# Residue replacements in a nanobody against an Achromobacter protein

The target is the ferric siderophore reductase C-terminal domain-containing protein from Achromobacter.

Target sequence: MSGGERYPEAGPHYLALRCWGLLIWQPVYLSVIAAHRSAIVPDLSSMTQPVPDDGFIIGYTLDRHEPLRACLRQRMQAAAAQLRNICATFYRELTQVLRVSPRAAESMQADCVLYALLAARHDDSAAANDEARRQATEWMDLLGLQGRSGYLTWQRASLPVIAVDRQVCCHYFRRRDGDYCSTCPKLDLAERIARIDAESAVPA

Starting nanobody, numbered sequentially along the chain: QVQLQESGGGLVQPGGSLRLSCAASGTDLIFMPLGWYRQAPGKERELVASIAFFFMREYAESVEGRFTISRDNVKNTLYLQMNSLKPEDTAMYYCRDIFFMSWGQGTQVTVSS

The two are predicted to dock like this:
Amino acid sequence: MSGGERYPEAGPHYLALRCWGLLIWQPVYLSVIAAHRSAIVPDLSSMTQPVPDDGFIIGYTLDRHEPLRACLRQRMQAAAAQLRNICATFYRELTQVLRVSPRAAESMQADCVLYALLAARHDDSAAANDEARRQATEWMDLLGLQGRSGYLTWQRASLPVIAVDRQVCCHYFRRRDGDYCSTCPKLDLAERIARIDAESAVPA
Amino acid sequence: QVQLQESGGGLVQPGGSLRLSCAASGTDLIFMPLGWYRQAPGKERELVASIAFFFMREYAESVEGRFTISRDNVKNTLYLQMNSLKPEDTAMYYCRDIFFMSWGQGTQVTVSS
């Protein structure tokens, strides 16, 4: 488990949440983005995620298969059912060796779905953001994650901005090179907005 | 289909600095896991720095403290600030959308006296 070896100062809670996020992000992104950006949903039952020595899960393998081809509603239903099964399996396996509360795991799963929905947008217009908000409500219902995350919206110089309103801290700030994430729930709203707006500045 | 274009490479002396840029089209980079990789002659591509899920930054041990990954969400551009450059940093540098495994064309960084 290289995450704890790399950043032992961050503690076991950070290690557990990092491992959880690394396990779920690829299945979530594949399912959500395929459902919204294509006519298909891949079958992830054969999916493997290589775990290199540094513990950063990058990439996956998937056996050749015939993906589900269906309308959007059917794709979302099938993708959500698959994600419930995959994430439940990963949670059960992970908690045999590391502690992650069910609430933290669900909130990070919800955050991940919301990030994937934003990645699936065709542009950053207000209309695209409104659609992402509508779709988020339906995904949270399908996954049983209502109330576990949501979006924040505001205006920056009259341009619409959207971000994930995270409910549970990932403890990234405990790393020697870390600070509060710009979306961290430990920051008040004004500070979160200020940090997100500052991320659009080009360093000199 | 994601398209990535790197720039900012060049020739620099040891101890110098460069900033690499990666402009993207076809996707919004702010919410995608992104990384900088490099490939020196005769070696495999290696991860240098990433900004991934939950916006966590990760660095190879060889560059930690010297390199900084960042992102401009408005310009849809990924950056790599490289300070205290060493001859061992000489390589072709690529940005990558880690999830879809899309690569840019690469930009050459050469560190020599």
């Amino acid at each position: 488990m290289s995450g704890g070896e790399r950043y032992p100062e961050a503690g076991p809670h950070y290690l557990a949440l990092r491992c959880w996020g690394l396990l779920i992000w690829q299945p979530v992104y594949l399912s959500v983005i395929a459902a919204h950006r294509s006519a298909i949903v891949p079958d992830l039952s054969s999916m493997t995620q290589p775990v290199p020595d540094d513990g950063f899960i990058i990439g996956y393998t998937l056996d050749r298969h015939e993906p589900l081809r269906a309308c959007l509603r059917q794709r979302m239903q099938a993708a959500a059912a698959q994600l419930r099964n995959i994430c439940a399996t990963f949670y059960r396996e992970l908690t045999q060796v590391l502690r992650v509360s069910p609430r933290a795991a669900e909130s990070m799963q919800a955050d991940c779905v919301l990030y994937a929905l934003l990645a699936a947008r065709h542009d950053d217009s207000a209309a695209a953001n409104d659609e992402a908000r509508r779709q988020a409500t339906e995904w949270m219902d399908l996954l049983g994650l209502q109330g576990r995350s949501g979006y924040l919206t505001w205006q920056r110089a009259s341009l619409p901005v959207i971000a994930v309103d995270r409910q549970v801290c990932c403890h990234y700030f405990r790393r020697r090179d870390g600070d509060y994430c710009s979306t961290c729930p430990k920051l008040d709203l004004a500070e979160r907005i200020a940090r997100i707006d500052a991320e659009s500045a080009v360093p000199a | 289909q994601v398209q990535l274009q790197e720039s900012g490479g060049g020739l620099v002396q040891p101890g110098g600095s460069l900033r690499l840029s990666c402009a993207a089209s076809g996707t919004d980079l702010i919410f995608m896991p992104l990384g900088w990789y490099r490939q020196a002659p005769g070696k495999e591509r290696e991860l240098v720095a990433s900004i991934a899920f939950f916006f966590m930054r990760e660095y190879a041990e060889s560059v930690e403290g010297r390199f900084t990954i960042s992102r401009d969400n408005v310009k849809n551009t990924l950056y790599l600030q490289m300070n205290s450059l060493k001859p061992e940093d000489t390589a072709m540098y690529y940005c990558r959308d880690i999830f879809f495994m899309s690569w840019g064309q690469g930009t050459q960084v050469t560190v020599s006296s």

All structures and binding outcomes here are predictions drawn from modelled interfaces, not measurements.

## 1. p.Phe31Tyr + p.Phe53Trp + p.Arg57Lys

In the binder's CDR1 loop, Phe31 rests on target Tyr115, Leu118 and Ala119. In CDR2, Phe53 lies against target Gly21, Leu22 and Trp25, and the Arg57 backbone hydrogen-bonds to target Arg175.

The design comes out ahead of the starting nanobody in the prediction and becomes the running best. Binder Tyr31 and Lys57 keep the old contacts. Trp53 occupies a different site, against target Asp111, Cys112 and Tyr115, and hydrogen-bonds to target Tyr29. Its larger ring and hydrogen-bond donor may explain the gain, although no replacement is tested alone.

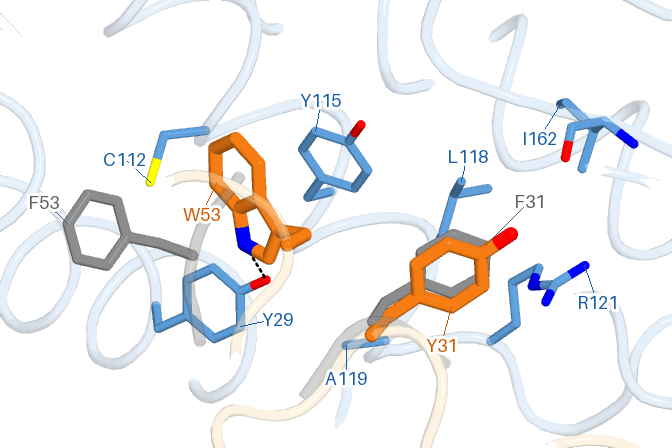
p.Phe31Tyr + p.Phe53Trp, with old side chains gray, new ones orange and target residues, including Tyr29 and Tyr115, blue. Dashes in these pictures mark polar contacts in a single prediction; the text goes by what most predictions agree on, which may be fewer bonds.

## 2. p.Phe55Leu + p.Lys57Arg + p.Ile98Arg

Binder Phe55 touches target Leu22 and Phe56, and the Lys57 backbone bonds to target Arg175. In CDR3, Ile98 meets target Trp25 and Ile58.

This design is a poorer predicted binder than the running best. Binder Leu55 only grazes target Tyr172, Arg57 keeps the backbone bond, and Arg98 stays on target Trp25 while bonding to the backbone of target Ile57. Lost aromatic packing, or a charge on a nonpolar surface, may be responsible.

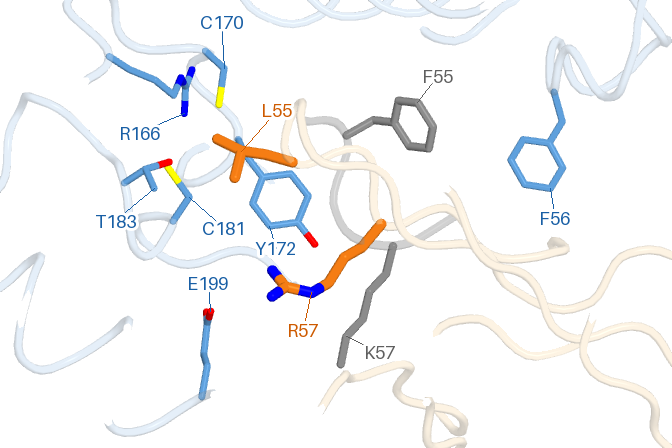
p.Phe55Leu + p.Lys57Arg with target Phe56, Tyr172 and Cys181.

## 3. p.Tyr31Asp + p.Tyr59Asp

Binder Tyr31 covers target Tyr115, Leu118 and Ala119, with a backbone bond to target Tyr29. In CDR2, the Tyr59 backbone bonds to target Arg6.

The design is predicted to bind more weakly. In a shifted pose, binder Asp31 and Asp59 form salt bridges with target Arg121 and Arg6, respectively, but position 31 loses both target tyrosines. The new charge pairs apparently cannot make up for the ring.

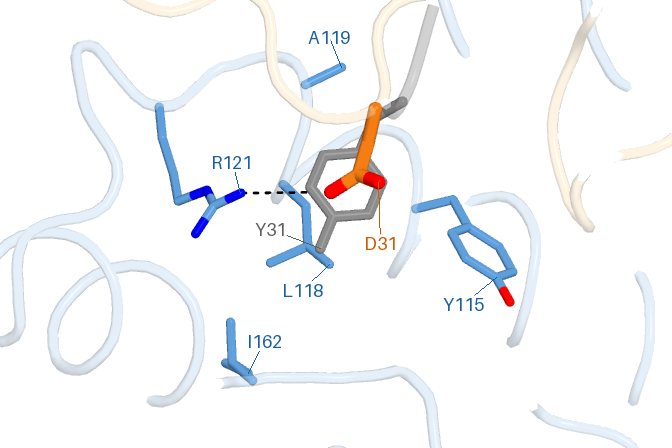
p.Tyr31Asp with target Tyr115, Leu118 and Arg121.

## 4. p.Tyr31Asp + p.Glu58Gln + p.Tyr59Ile

Binder Tyr31 sits on the target's Tyr115 helix, and the Tyr59 backbone bonds to target Arg6. In CDR2, Glu58 pairs with target Arg18 and Arg175, hydrogen-bonds to target Tyr7 and touches target Phe56.

The prediction puts this design behind the running best. The binder shifts, with Asp31 trading target Tyr115 for Arg121 and Ile59 keeping the backbone bond. Gln58 retains only target Phe56, so lost salt bridges probably compound the loss of the ring.

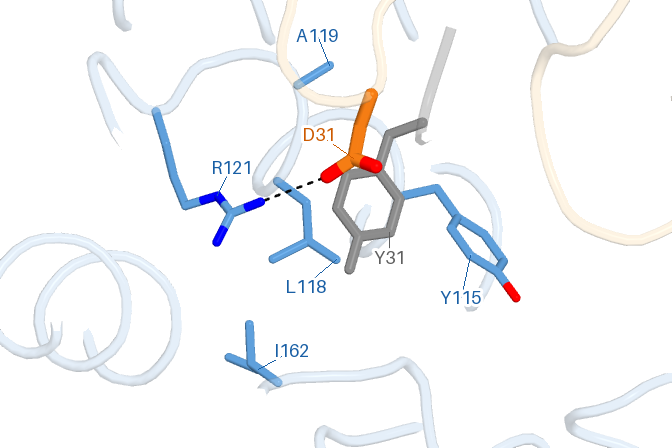
p.Tyr31Asp with target Leu118, Ala119 and Arg121.

## 5. p.Ile30Pro + p.Ile98Ala

Binder Ile30, in CDR1, has no consistent partner, while Ile98 touches target Trp25 and Ile58.

The design comes out about level in the prediction, and the running best stands. The pose moves, bringing binder Pro30 against target Ala119, and Ala98 still reaches target Trp25. A large side chain at position 98 seems dispensable.

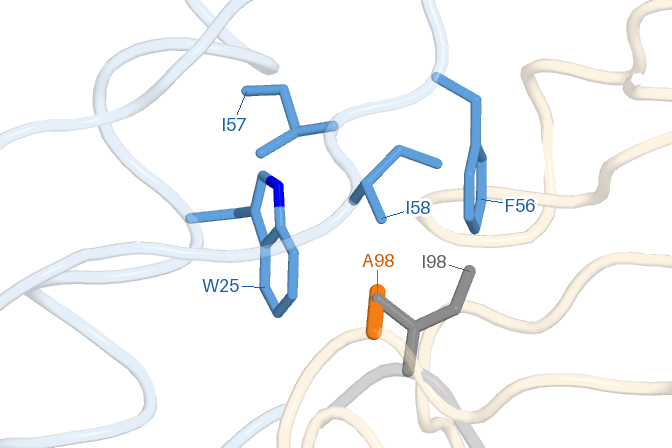
p.Ile98Ala with target Trp25, Phe56 and Ile58.

## 6. p.Tyr31Gly + p.Glu58Pro

Binder Tyr31 lies on the target's Tyr115 helix, and Glu58 pairs with target Arg18 and Arg175.

The result is a far poorer predicted binder. No reliable pose emerges, so contacts cannot explain it. Plausibly, glycine gives up the ring's packing, while proline removes a charge and constrains CDR2.

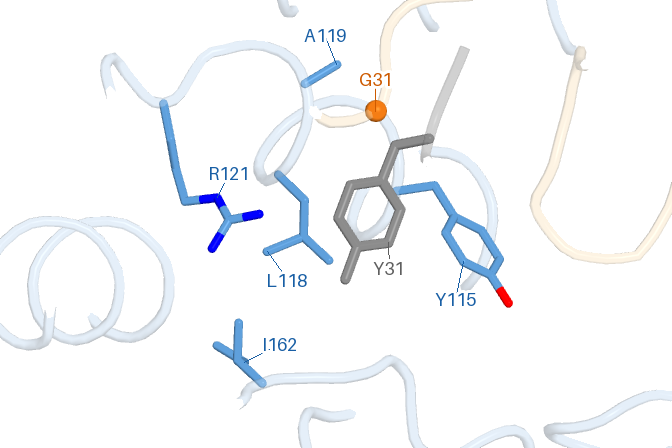
p.Tyr31Gly with target Tyr115, Leu118 and Ala119.

## 7. p.Met56Asn + p.Glu58Asp

In CDR2, Met56 contacts target Tyr172 and Cys181, while Glu58 engages target Tyr7, Arg18, Phe56 and Arg175.

This design is predicted to bind more tightly, and both replacements carry forward. Binder Asn56 keeps the same partners, and Asp58 keeps all but target Phe56. Elsewhere, binder Tyr31 gains a hydrogen bond to target Arg121, and Trp53 gains packing and a backbone bond with target Arg166. The shorter side chains may let CDR2 settle closer while preserving its salt bridges.

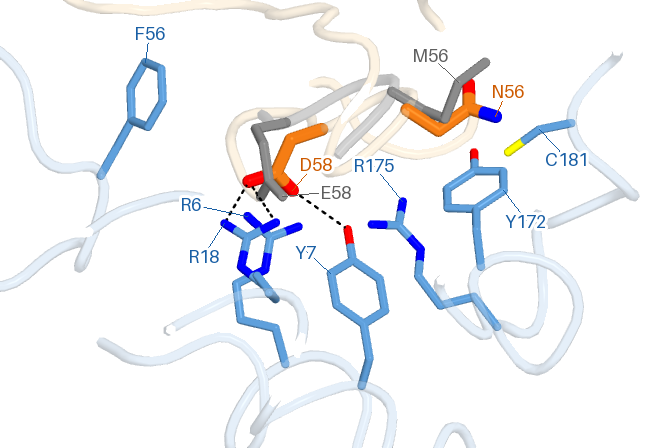
p.Met56Asn + p.Glu58Asp with target Arg18, Tyr172, Arg175 and Cys181.

## 8. p.Met32Ala + p.Phe55Glu

Binder Met32, in CDR1, touches target Tyr29 and Ala119, and Phe55 leans on target Leu22 and Phe56.

In the prediction, the design falls far behind. Binder Ala32 scarcely reaches target Tyr29, and Glu55 moves to target Cys181 and Ser182. Binder Trp53 loses its hydrogen bonds to target Tyr29 and Arg166 and turns toward Gly21 and Trp25. Removing two hydrophobic side chains appears to disorganize the interface.

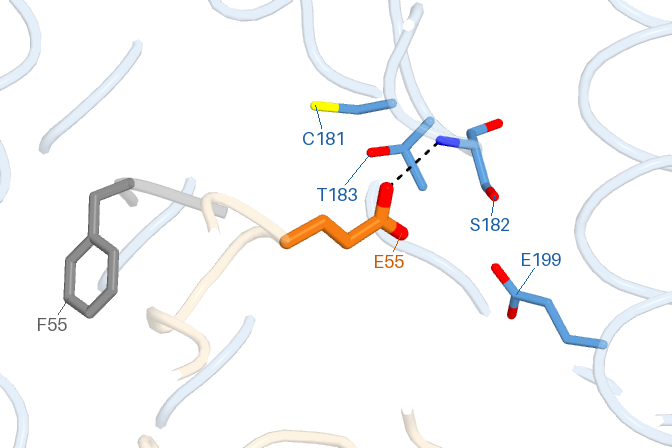
p.Phe55Glu with target Cys181 and Ser182, the old binder overlaid on the new pose.

## 9. p.Met32Ala + p.Phe54Leu + p.Phe99Trp

Binder Met32 contacts target Tyr29 and Ala119. Phe54, in CDR2, covers target Gly21, Leu22 and Trp25, and Phe99, in CDR3, meets target Trp25, Tyr29, Leu30 and Ile33.

The design is predicted to bind far more weakly. Binder Ala32 loses steady contact, and Leu54 moves to target Met108, Cys112 and Tyr115. Trp99 keeps its partners and adds target Gln26, making the other two replacements the likelier causes.

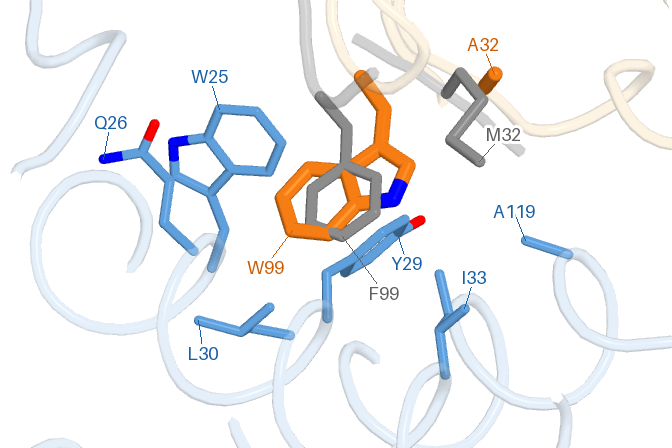
p.Met32Ala + p.Phe99Trp with target Trp25, Tyr29 and Ala119.

## 10. p.Tyr31Leu + p.Phe55Asp

Binder Tyr31 rests on the target's Tyr115 helix and bonds to target Tyr29 and Arg121. Phe55 touches target Leu22 and Phe56.

This pair yields a much poorer predicted binder. Its placement is too uncertain to read contacts from, but losing two aromatic rings is a plausible cause.

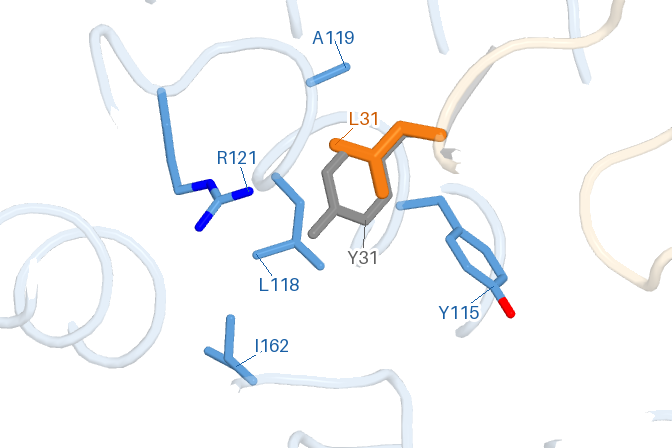
p.Tyr31Leu with target Tyr115, Leu118 and Arg121.

## 11. p.Phe54Tyr + p.Asp58Glu

Binder Phe54 fits against target Gly21, Leu22 and Trp25, while Asp58 engages target Tyr7, Arg18 and Arg175.

The design comes out far behind in the prediction. Binder Tyr54 leaves that site and only brushes the region around target Met108, while Trp53 loses its bonds to target Tyr29 and Arg166. Glu58 keeps both salt bridges and is present in an earlier running best, so the likelier problem is a hydroxyl that the nonpolar site cannot accommodate.

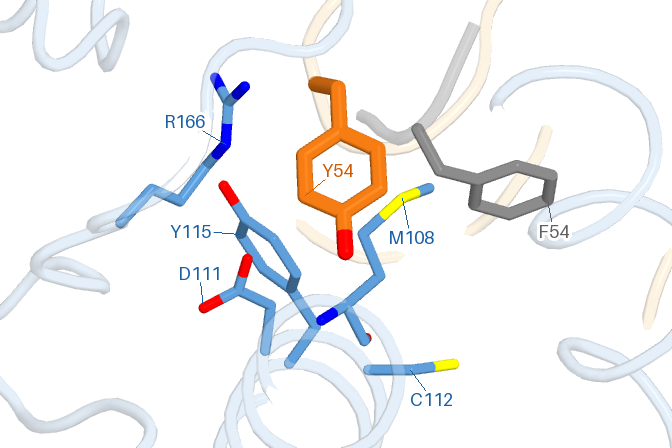
p.Phe54Tyr with target Met108, Tyr115 and Arg166, the old binder overlaid on the new pose.

## 12. p.Asp28Arg + p.Ile98Gly

Binder Asp28, in CDR1, forms a salt bridge with target Arg121. Ile98 touches target Trp25, Phe56 and Ile58.

The design is a better predicted binder and becomes the running best. Binder Arg28 pairs with target Asp124, hydrogen-bonds to the backbones of target Leu118 and Arg121, and lies along Arg121 despite their like charges. Gly98 makes only faint contact. Arginine's reach and multiple donors probably help, though the glycine's contribution cannot be separated.

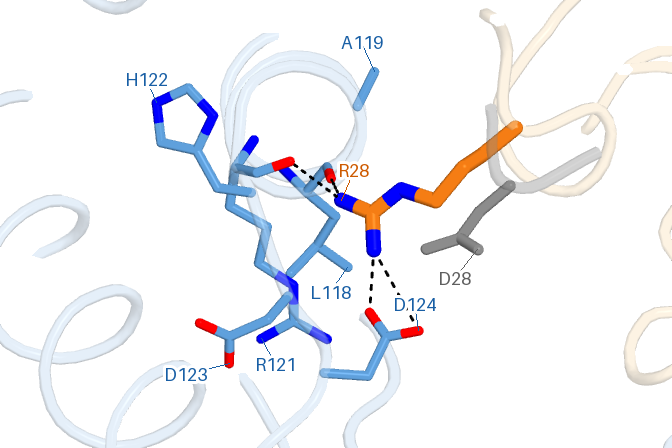
p.Asp28Arg with target Leu118, Arg121 and Asp124.

## 13. p.Arg28Lys + p.Tyr31Phe + p.Pro33Glu

In CDR1, Arg28 engages target Leu118, Arg121 and Asp124, Tyr31 covers the target's Tyr115 helix, and Pro33 sits against target Trp25 and Phe56.

Binding is predicted to be much weaker. Binder Lys28 keeps only the salt bridge, whereas Phe31 preserves the tyrosine's contacts. Glu33 hydrogen-bonds to target Trp25 but loses target Phe56. The lost arginine bonds and a carboxylate on an aromatic surface may both contribute.

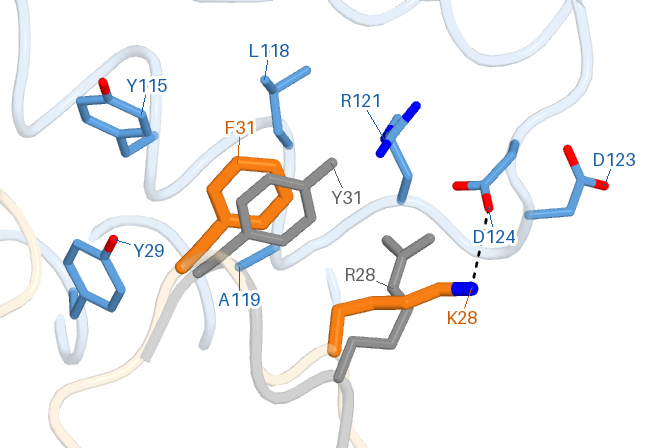
p.Arg28Lys + p.Tyr31Phe with target Tyr115, Arg121 and Asp124.

## 14. p.Tyr31Leu + p.Trp53Met

Binder Tyr31 and Trp53 both touch target Tyr115. Trp53 also contacts target Asp111 and Cys112 and bonds to target Tyr29 and Arg166.

The prediction places this design far behind. Binder Leu31 no longer reaches target Tyr115, and Met53 lies against target Trp25, Tyr29 and Tyr115 without either hydrogen bond. Hydrophobicity alone seems a poor substitute for this pair of rings.

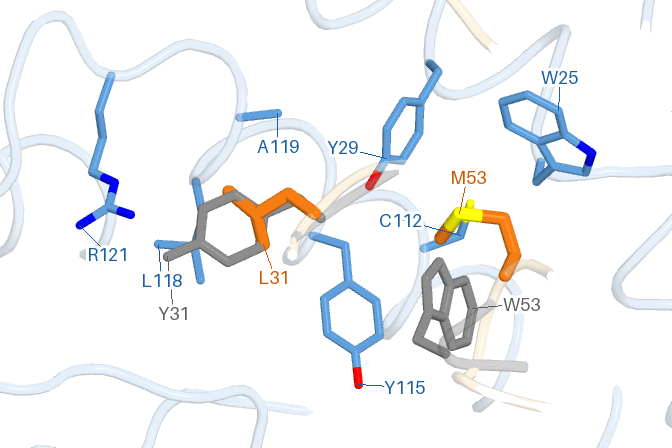
p.Tyr31Leu + p.Trp53Met with target Trp25, Tyr29 and Tyr115.

## 15. p.Asn56Asp + p.Phe99Val

Binder Asn56 touches target Tyr172 and Cys181, and Phe99 spans target Trp25, Tyr29, Leu30 and Ile33.

This design is a poorer predicted binder. Binder Asp56 gains a hydrogen bond to target Tyr14, but Val99 retains only target Tyr29. Valine is probably too small to cover this hydrophobic helix face.

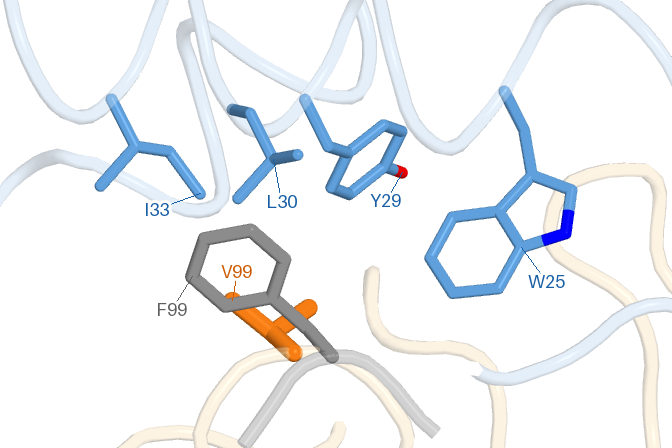
p.Phe99Val with target Trp25, Tyr29, Leu30 and Ile33.

## 16. p.Phe55Asp + p.Tyr59His

Binder Phe55 lies against target Arg18, Leu22 and Phe56, and the Tyr59 backbone bonds to target Arg6.

The design is predicted to bind more weakly. Binder His59 keeps the backbone bond, but Asp55 finds no stable partner, and Trp53 loses its bonds to target Tyr29 and Arg166. The ring at position 55 may help hold CDR2 in place.

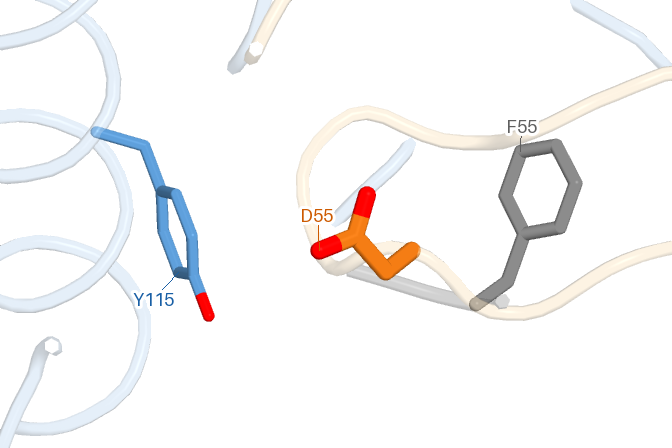
p.Phe55Asp with target Tyr115, the old binder overlaid on the new pose.

## 17. p.Phe55Gly + p.Asn56Glu

Binder Phe55 contacts target Arg18, Leu22 and Phe56, while Asn56 meets target Tyr172 and Cys181.

The design comes out behind in the prediction. Binder Glu56 gains salt bridges to target Arg18 and Arg175 and a hydrogen bond to target Tyr14. However, Gly55 makes no lasting contact, and Trp53 again loses its bonds to target Tyr29 and Arg166. Added charge pairing apparently does not offset the missing ring.

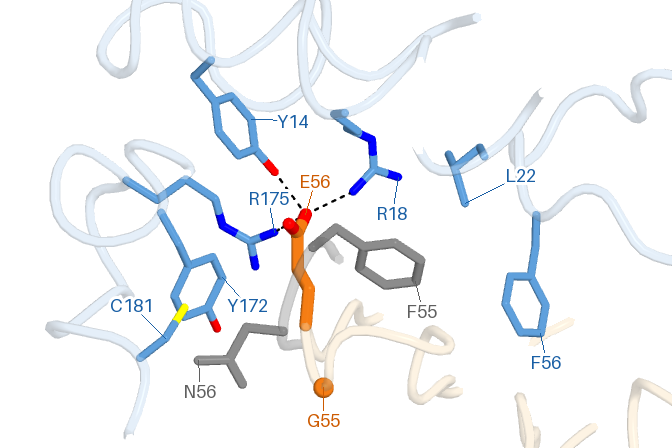
p.Phe55Gly + p.Asn56Glu with target Tyr14, Arg18, Leu22 and Arg175.

## What the predictions favor

Design 12 is the overall best and a far better predicted binder than the starting nanobody, with a confidently modelled interface. It carries p.Asp28Arg + p.Phe31Tyr + p.Phe53Trp + p.Met56Asn + p.Arg57Lys + p.Glu58Asp + p.Ile98Gly.

Final sequence: QVQLQESGGGLVQPGGSLRLSCAASGTRLIYMPLGWYRQAPGKERELVASIAWFFNKDYAESVEGRFTISRDNVKNTLYLQMNSLKPEDTAMYYCRDGFFMSWGQGTQVTVSS

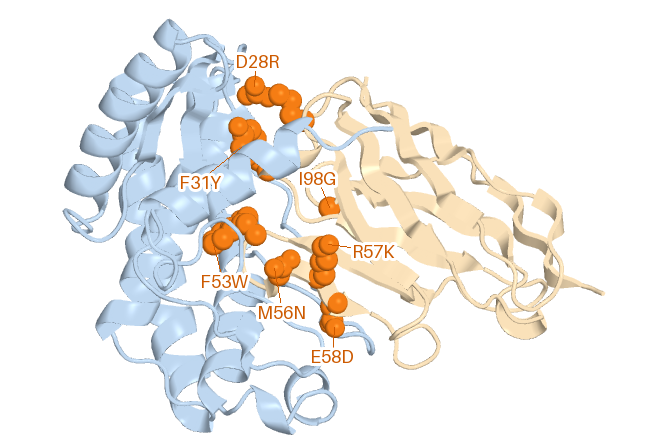
The final complex, with the target pale blue, the binder pale orange and replaced side chains as orange spheres.

The predictions favor an aromatic core on the binder: Tyr31 on the target's Tyr115 helix, Trp53 between target Tyr29 and Arg166, Phe54 and Phe55 around target Leu22, and Phe99 along the target helix from Trp25 to Ile33. Binder Met32 and Pro33 add nonpolar contacts.

Around this core, they favor arginine at binder position 28, reaching target Asp124 and the nearby backbone, and a short acid at 58 facing target Arg18 and Arg175, alongside asparagine at 56. Binder positions 57 and 59 bond mainly through their backbones, and 98 can be small.

Because the replacements come in groups, individual effects remain inferences. Still, the predictions disfavor removing the binder's core rings, adding a hydroxyl at 54, shrinking Met32, or placing an acid at 31, 33 or 55, even where a new hydrogen bond or salt bridge forms.